# Mutations in a minibinder against a Bacillota plasmid stabilization protein

The binder covered a largely helical face of a plasmid stabilization protein from Bacillota, together with the neighbouring strands and loops. This surface mixed aliphatic and aromatic side chains with charged ones.

Target sequence: MNQIYNVKWSESGLTELARMYGYPSEVKERIYNDSLKRLKHTPIQMARPIPFGEWEGYWARMGLYQVTLIFEVDDHNQTIWIDGIKHKRQDLYWRKSLQSEKNSDQ

Starting binder, a 79-residue minibinder: QAKPVPMTELSEAERASQEPSPEAVFRLLRKQERFLQREIKKVGGKPTKKQMRAIERKLDRAFARDVKAVQEAKAAREQ

Here is the predicted structure of the unmutated complex.
């Protein structure tokens, strides 16, 4: 019962995902899809509470491509809301890698 | 700097309006990427810092408008 959640992205979360301007849309799509699976089962087991700052009281957990998913838990509705996302400054690395993959079939 | 309101503090109606479908999300992200690439090309492919900020403001306004339109269309379909 308490281990399976519906995972959703709030408007705030989607806005922050979209603002990752150095990431191609297909990378953002993969991050989105992975988050739905990653947080579905026991979302807090591999997460850390955020102790202070603008996200104080939220949870942080690593997502695909080493992004940090910032979320809240609504146990009443068994729902996880992804409200934010942080990423490393590695735009050039990801662009180079994705350009290489687009030049091949994979 | 606007703080996001925790979803758990919103009403059920407000929370329900915040969930666009995955297909809609992907469509919006691809639209935004095309928009960004067009704006970058308009300035010669290497925007200055000031130009990039202007492009980003355009993207932010467009994305916010598009997300709300998708949410409103979803809510209307579910009535």
């Amino acid at each position: 019962m308490n281990q399976i959640y519906n995972v959703k992205w709030s408007e705030s979360g989607l806005t922050e995902l979209a603002r990752m301007y150095g990431y191609p849309s297909e990378v953002k799509e993969r991050i989105y899809n992975d988050s739905l699976k990653r947080l579905k089962h026991t979302p807090i087991q591999m997460a850390r509470p955020i102790p202070f700052g603008e996200w104080e009281g939220y949870w942080a957990r690593m997502g695909l491509y080493q992004v940090t998913l910032i979320f809240e838990v609504d146990d009443h509705n068994q729902t996880i809301w992804i409200d934010g996302i942080k990423h490393k400054r590695q735009d050039l690395y990801w662009r180079k890698s994705l350009q290489s993959e687009k030049n091949s079939d994979q | 700097q606007a703080k996001p309101v925790p979803m758990t503090e919103l009403s059920e109606a407000e929370r329900a309006s915040q969930e666009p479908s995955p297909e809609a999300v992907f469509r919006l992200l691809r639209k935004q990427e095309r928009f960004l690439q067009r704006e970058i090309k308009k300035v010669g492919g290497k925007p200055t810092k000031k130009q990039m900020r202007a492009i980003e403001r355009k993207l932010d306004r467009a994305f916010a408008r598009d997300v709300k339109a998708v949410q409103e269309a979803k809510a209307a379909r579910e009535q």

All structures and binding effects came from computation, not measurement. Each mutant was made from, and compared with, the incumbent, the best design up to that point. Mutation labels always refer to the binder.

## The helical face and the Tyr21 loop

When E56D and F63D were applied, predicted binding fell sharply. In helix 3, Glu56 had rested on target Tyr21, and Phe63 on target Leu14, Thr15 and Ala18. The mutant could not be placed reliably. A carboxylate probably suited that largely nonpolar patch poorly, although neither mutation was isolated.

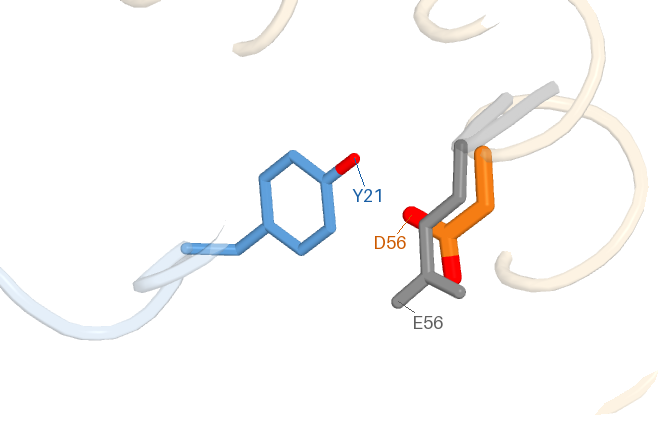
E56D beside target Tyr21, with the mutant laid onto the earlier pose (old side chain gray, new one orange, target residues blue). Dashes in these pictures mark polar contacts in a single prediction; the text follows the consensus of the predictions, so the two can differ.

Once V25Q and E56F were introduced, the modelled interaction weakened greatly. Val25, in helix 2, had sat against target Leu14 and Tyr32, where a polar amide may have been costly. The binding geometry became uncertain, leaving the role of the new binder phenylalanine unclear.

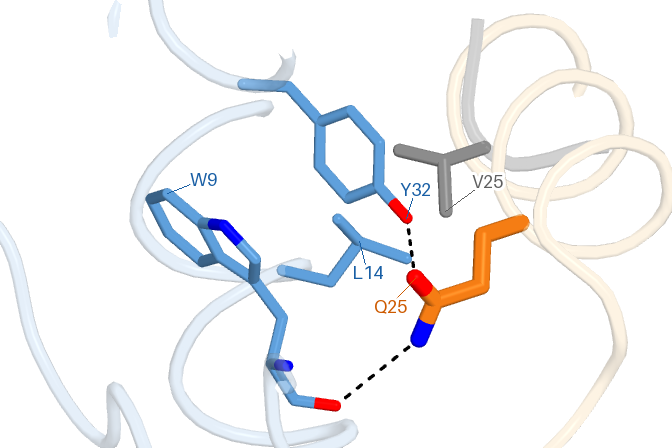
V25Q with target Trp9, Leu14 and Tyr32.

The outcome of Q18N, F26K and L36Q was a large predicted gain in binding, and this mutant became the incumbent. Binder Phe26 had touched target Glu29, Tyr32 and Asn33; lysine kept only Glu29, whose charge it complemented. Binder Gln36 stayed against target Tyr21 and added a hydrogen bond to its backbone. Binder Asn18 lost the glutamine's bond to the backbone of target Glu11. The pose also shifted, so the gain could not be assigned to one mutation.

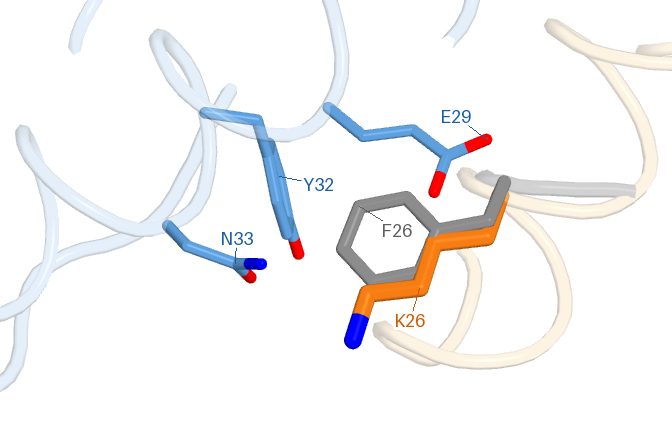
F26K with target Glu29, Tyr32 and Asn33.

With P20F applied, predicted binding went up, and the mutation was carried forward. Proline, in the loop before helix 2, had touched only target Leu14. In a shifted pose, phenylalanine also reached target Glu11, suggesting that the larger ring buried more of this helix.

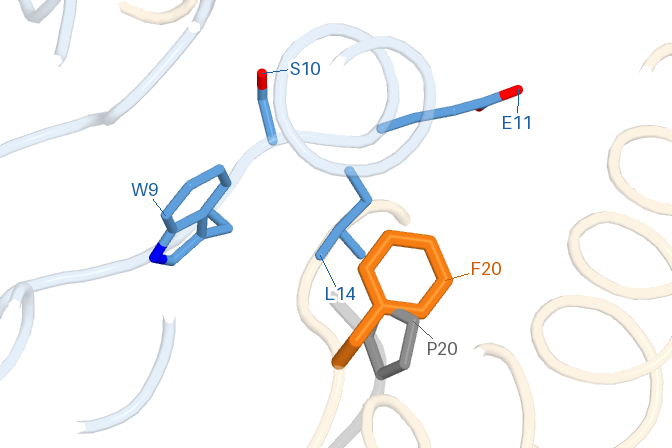
P20F with target Trp9, Ser10, Glu11 and Leu14.

After E56R and V67L were introduced, the modelled interaction was essentially unaltered, and the incumbent stood. Binder Arg56 still lay on target Tyr21, so that contact apparently needed no negative charge. Binder Leu67 only grazed target Glu11, Leu14 and Thr15, whereas valine had sat firmly against Glu11.

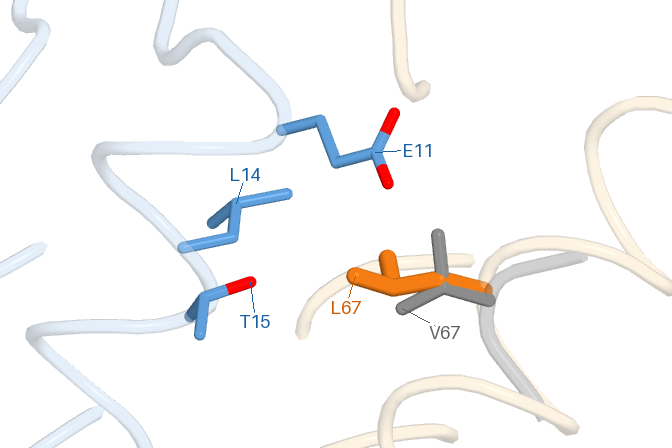
V67L with target Glu11, Leu14 and Thr15.

The result of V25M and F63M was a loss of predicted binding. Binder Met25 kept target Leu14 and Tyr32 and reached Trp9, but binder Met63 retained only Ala18, giving up Leu14 and Thr15. The flexible chain plausibly covered this helix less well than the ring had.

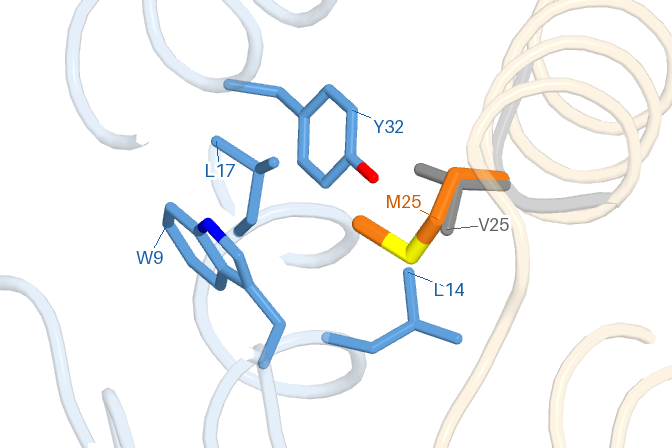
V25M with target Trp9, Leu14, Leu17 and Tyr32.

## The N-terminal loop and the target's strands

When V5A was applied, predicted binding stayed flat, and the mutation was not kept. This loop valine had only brushed target Tyr58, so alanine had little to lose.

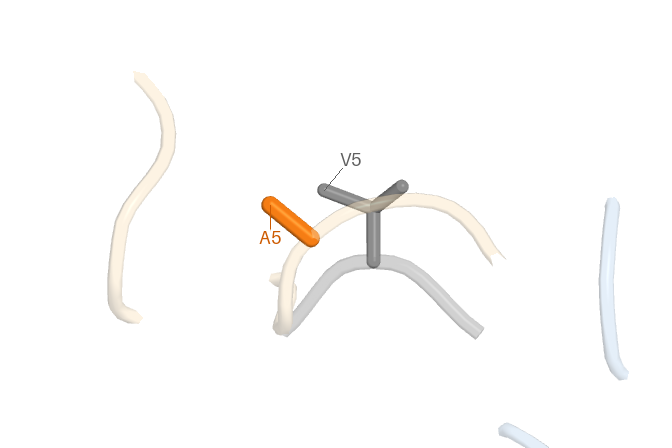
V5A, with no target residue close enough to be drawn.

Once M7Y, R15F and V25W were introduced, the modelled interaction weakened markedly. Binder Tyr7 kept the backbone hydrogen bond to target Glu72 and touched Trp81, but lost methionine's packing against Ser10 and Glu72. Binder Phe15, like arginine, lay on target Trp81. Binder Trp25 added target Leu17 and Ala18, yet the pose moved and binder Phe63 left target Leu14. The added bulk may have displaced better contacts.

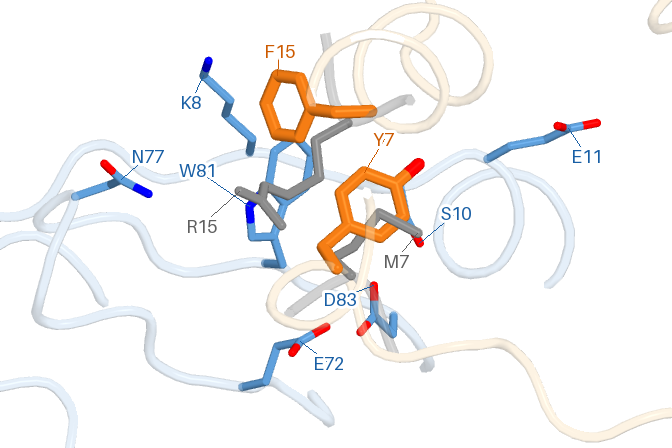
M7Y and R15F with target Lys8, Ser10, Glu72, Trp81 and Asp83.

The outcome of A2E was no real change in predicted binding, and the incumbent remained. Neither side chain at this loop position engaged the target persistently.

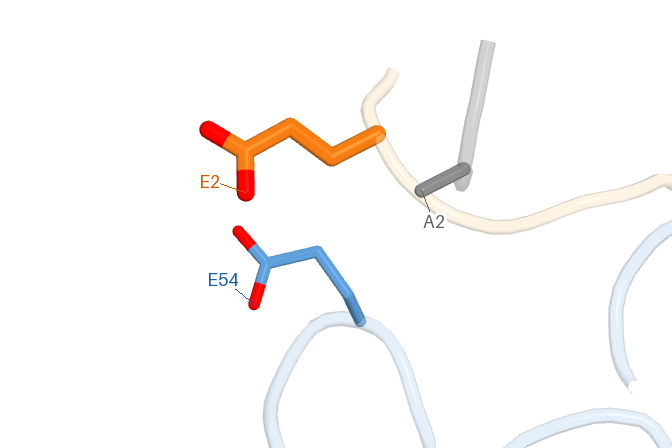
A2E near target Glu54, with the old binder laid onto the new pose.

With P4S and M7I applied, predicted binding rose, giving a new incumbent. Binder Pro4 had rested on target Trp55, whereas serine only skimmed Glu54, Trp55 and Tyr58. Binder Ile7 kept target Ser10, Trp81 and the backbone bond to Glu72. Binder Asn18 now packed against target Ser10 and Trp81, while binder Arg15 drew back from Trp81. The compact isoleucine may have seated this region better, though its effect was not separated from the serine's.

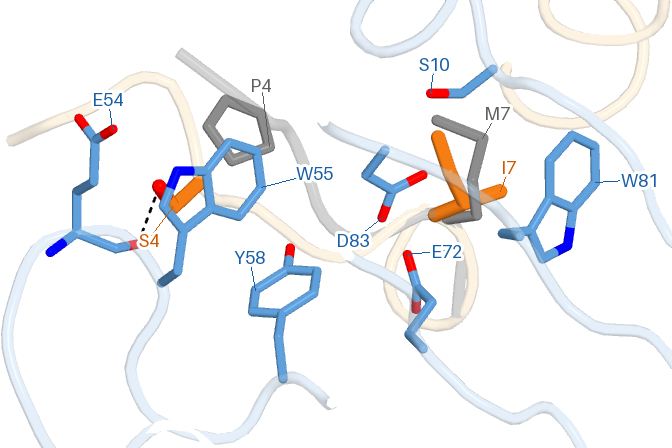
M7I and P4S with target Ser10, Trp55, Tyr58, Glu72 and Trp81.

After T8G, E19L and E33V were introduced, the modelled interaction weakened severely, and no dependable pose emerged. Binder Thr8 had hydrogen-bonded to target Glu72, binder Glu19 had formed a salt bridge with target Lys8, and binder Glu33 had hydrogen-bonded to target Ser25. None of the replacements offered a polar side chain to those partners.

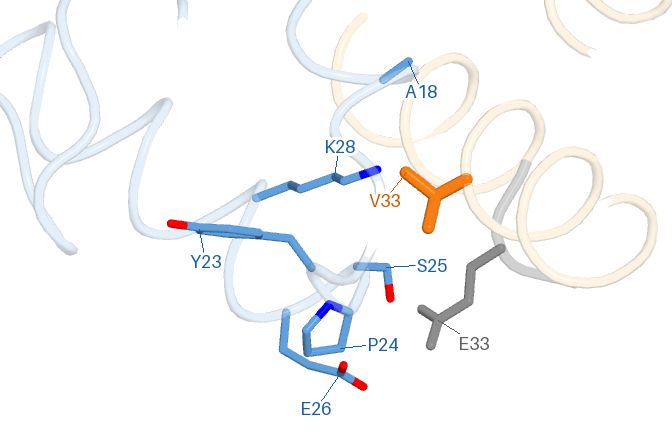
E33V with target Pro24, Ser25 and Lys28.

The result of I7S was a loss of predicted binding. Serine kept the bond to target Glu72 and added hydrogen bonds to target Asp83, but no longer packed against target Ser10. Binder Glu19 also left target Trp81. The new polar contacts apparently did not repay the lost hydrophobic bulk.

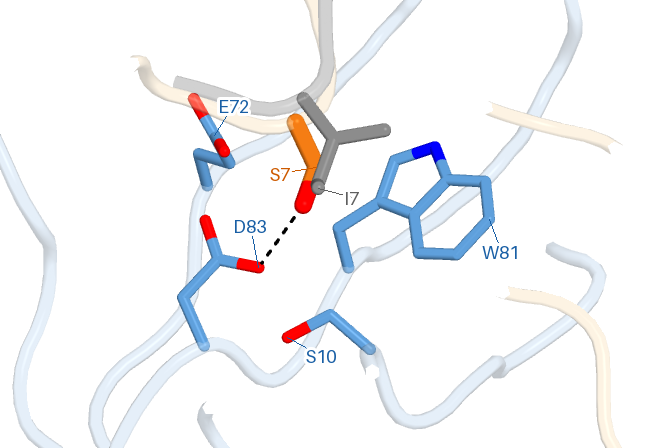
I7S with target Ser10, Glu72, Trp81 and Asp83.

## Loop and helix contacts across the site

When R15K, V25N and E56V were applied, predicted binding went down. Binder Lys15 lost arginine's faint contact with target Trp81, and the binder adopted a different pose. Its Asn25 met target Leu64 and Tyr65 instead of Leu14 and Tyr32, and its Val56 met target Lys88 and Arg89 instead of Tyr21. Losing those two anchors may have released the original arrangement.

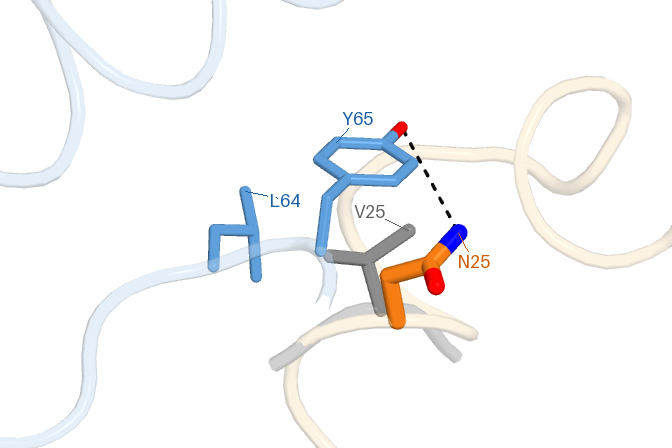
V25N with target Leu64 and Tyr65, the old binder laid onto the new pose.

Once P6A and E19M were introduced, the modelled interaction weakened greatly. Binder Pro6 had lightly touched target Tyr58, Glu72 and Asp83; alanine made no lasting contact. Binder Met19 still lay against target Lys8 but lost the salt bridge and the packing on Trp81. Both charge pairing and loop rigidity may have suffered.

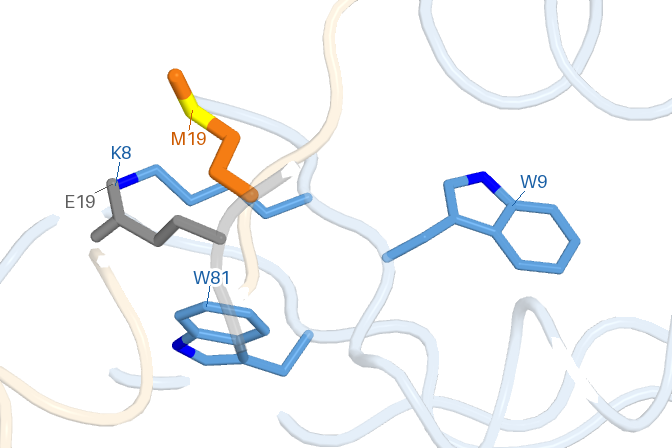
E19M with target Lys8, Trp9 and Trp81.

The outcome of V25Q and D60Y was a large loss of predicted binding, with no trustworthy pose. Asp60, in helix 3, had paired with target Arg19 and hydrogen-bonded to target Tyr21, and tyrosine could not supply its charge. However, V25Q had already accompanied a similar loss, so the cost of D60Y remained uncertain.

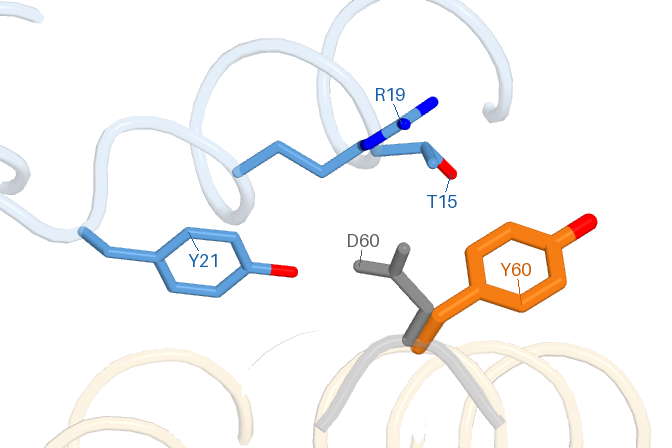
D60Y with target Thr15, Arg19 and Tyr21, the mutant laid onto the earlier pose.

With P6D applied, predicted binding dropped. Aspartate found no stable partner, the pose shifted, and neighbouring binder Ile7 lost target Ser10, Glu72 and Trp81. Despite its slight direct contact, proline probably helped hold the loop in place; repulsion from target Glu72 and Asp83 may have added to the loss.

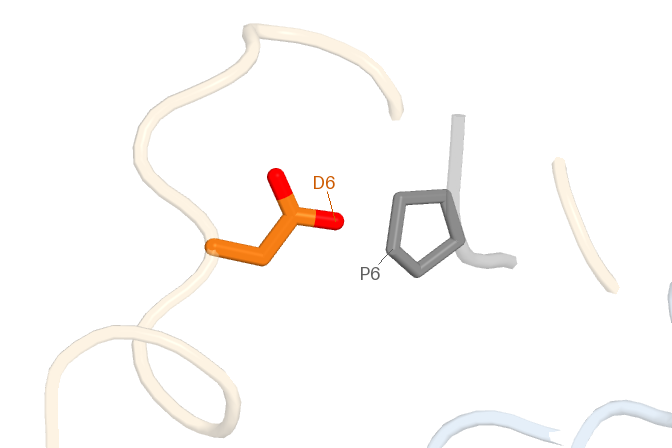
P6D, with the old binder laid onto the new pose and no target residue close enough to be drawn.

After P6E and E19H were introduced, the modelled interaction weakened sharply. Binder Glu6 did not engage the target, and binder Ile7 again came away. Binder His19 touched target Lys8 without a salt bridge and left Trp81. New contacts, including a salt bridge from binder Arg15 to target Glu72, evidently did not compensate.

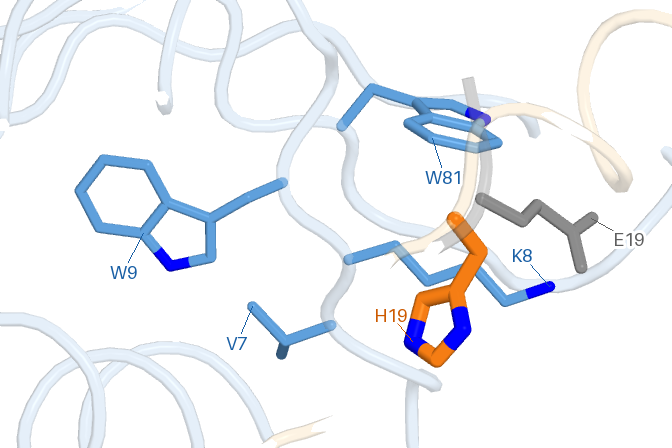
E19H with target Val7, Lys8, Trp9 and Trp81.

The result of K3M, V25I and F63M was a large loss of predicted binding. Binder Met3 just reached target Glu54, and binder Ile25 kept valine's partners. Binder Met63 held target Leu14 and Ala18 but lost Thr15, while binder Gln32 lost its hydrogen bonds to target Ala18 and Lys28. Both mutants carrying F63M had fared worse, but both also altered binder Val25.

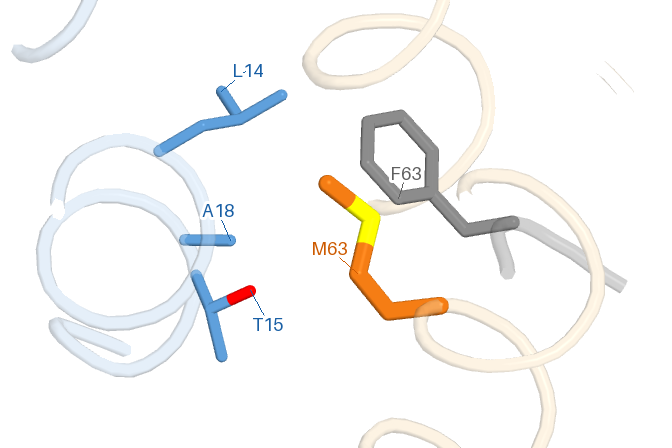
F63M with target Leu14, Thr15 and Ala18.

When P6L, T8Y and N18Q were applied, predicted binding declined. Binder Leu6 and Tyr8 made no sustained contact, so threonine's hydrogen bonds to target Glu72 disappeared, and binder Ile7 detached too. Binder Gln18 kept target Ser10 but lost Trp81 and the bond to the Glu11 backbone, which asparagine had by then formed. Disruption of the N-terminal loop was again a plausible cause.

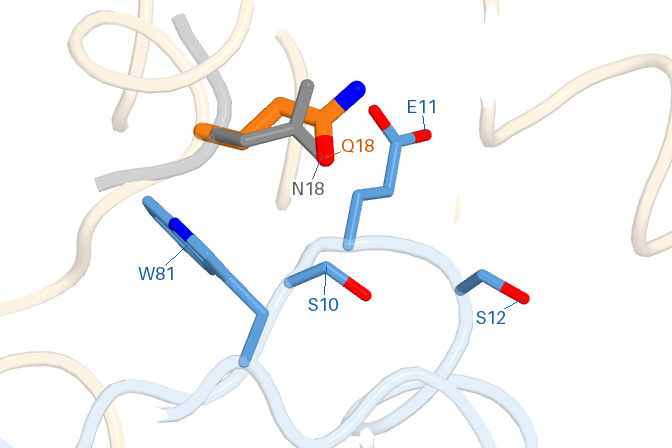
N18Q with target Ser10, Glu11, Ser12 and Trp81.

## Requirements of the interface

The best design carried P4S, M7I, Q18N, P20F, F26K and L36Q. Its interface was modelled with confidence, and its predicted binding far exceeded that of the starting binder.

Best design: QAKSVPITELSEAERASNEFSPEAVKRLLRKQERFQQREIKKVGGKPTKKQMRAIERKLDRAFARDVKAVQEAKAAREQ

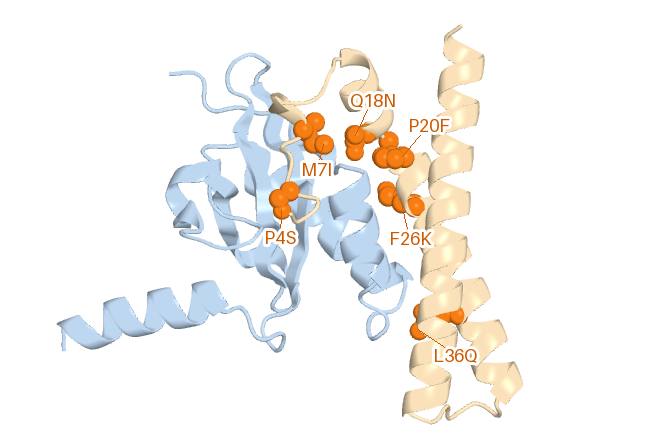
The final complex, with the target pale blue, the binder pale orange and side chains that differ from the start as orange spheres.

The predictions favored hydrophobic cover around target Leu14, provided by aromatic rings at binder positions 20 and 63 and a small valine at 25. Every mutant replacing Val25 or Phe63 fared worse, though always with other mutations present.

Along the target's strands, they favored binder Pro6 to shape the loop, a branched hydrophobic residue at 7 against target Ser10 and Trp81, and binder Thr8 hydrogen-bonded to target Glu72. Binder Asn18 lay against the same patch.

Around these regions, the favored design matched polar partners. Binder Glu19 and Asp60 paired with target Lys8 and Arg19, binder Lys26 and Arg30 faced target Glu29, and binder Glu33 and Gln36 hydrogen-bonded to target Ser25 and the Tyr21 backbone. Binder positions 2 and 5 tolerated the changes tried, as did the combination of Arg56 and Leu67. The predictions argued against replacing binder Pro6, removing the binder's paired carboxylates, or putting polar side chains at binder positions 7, 25 and 63.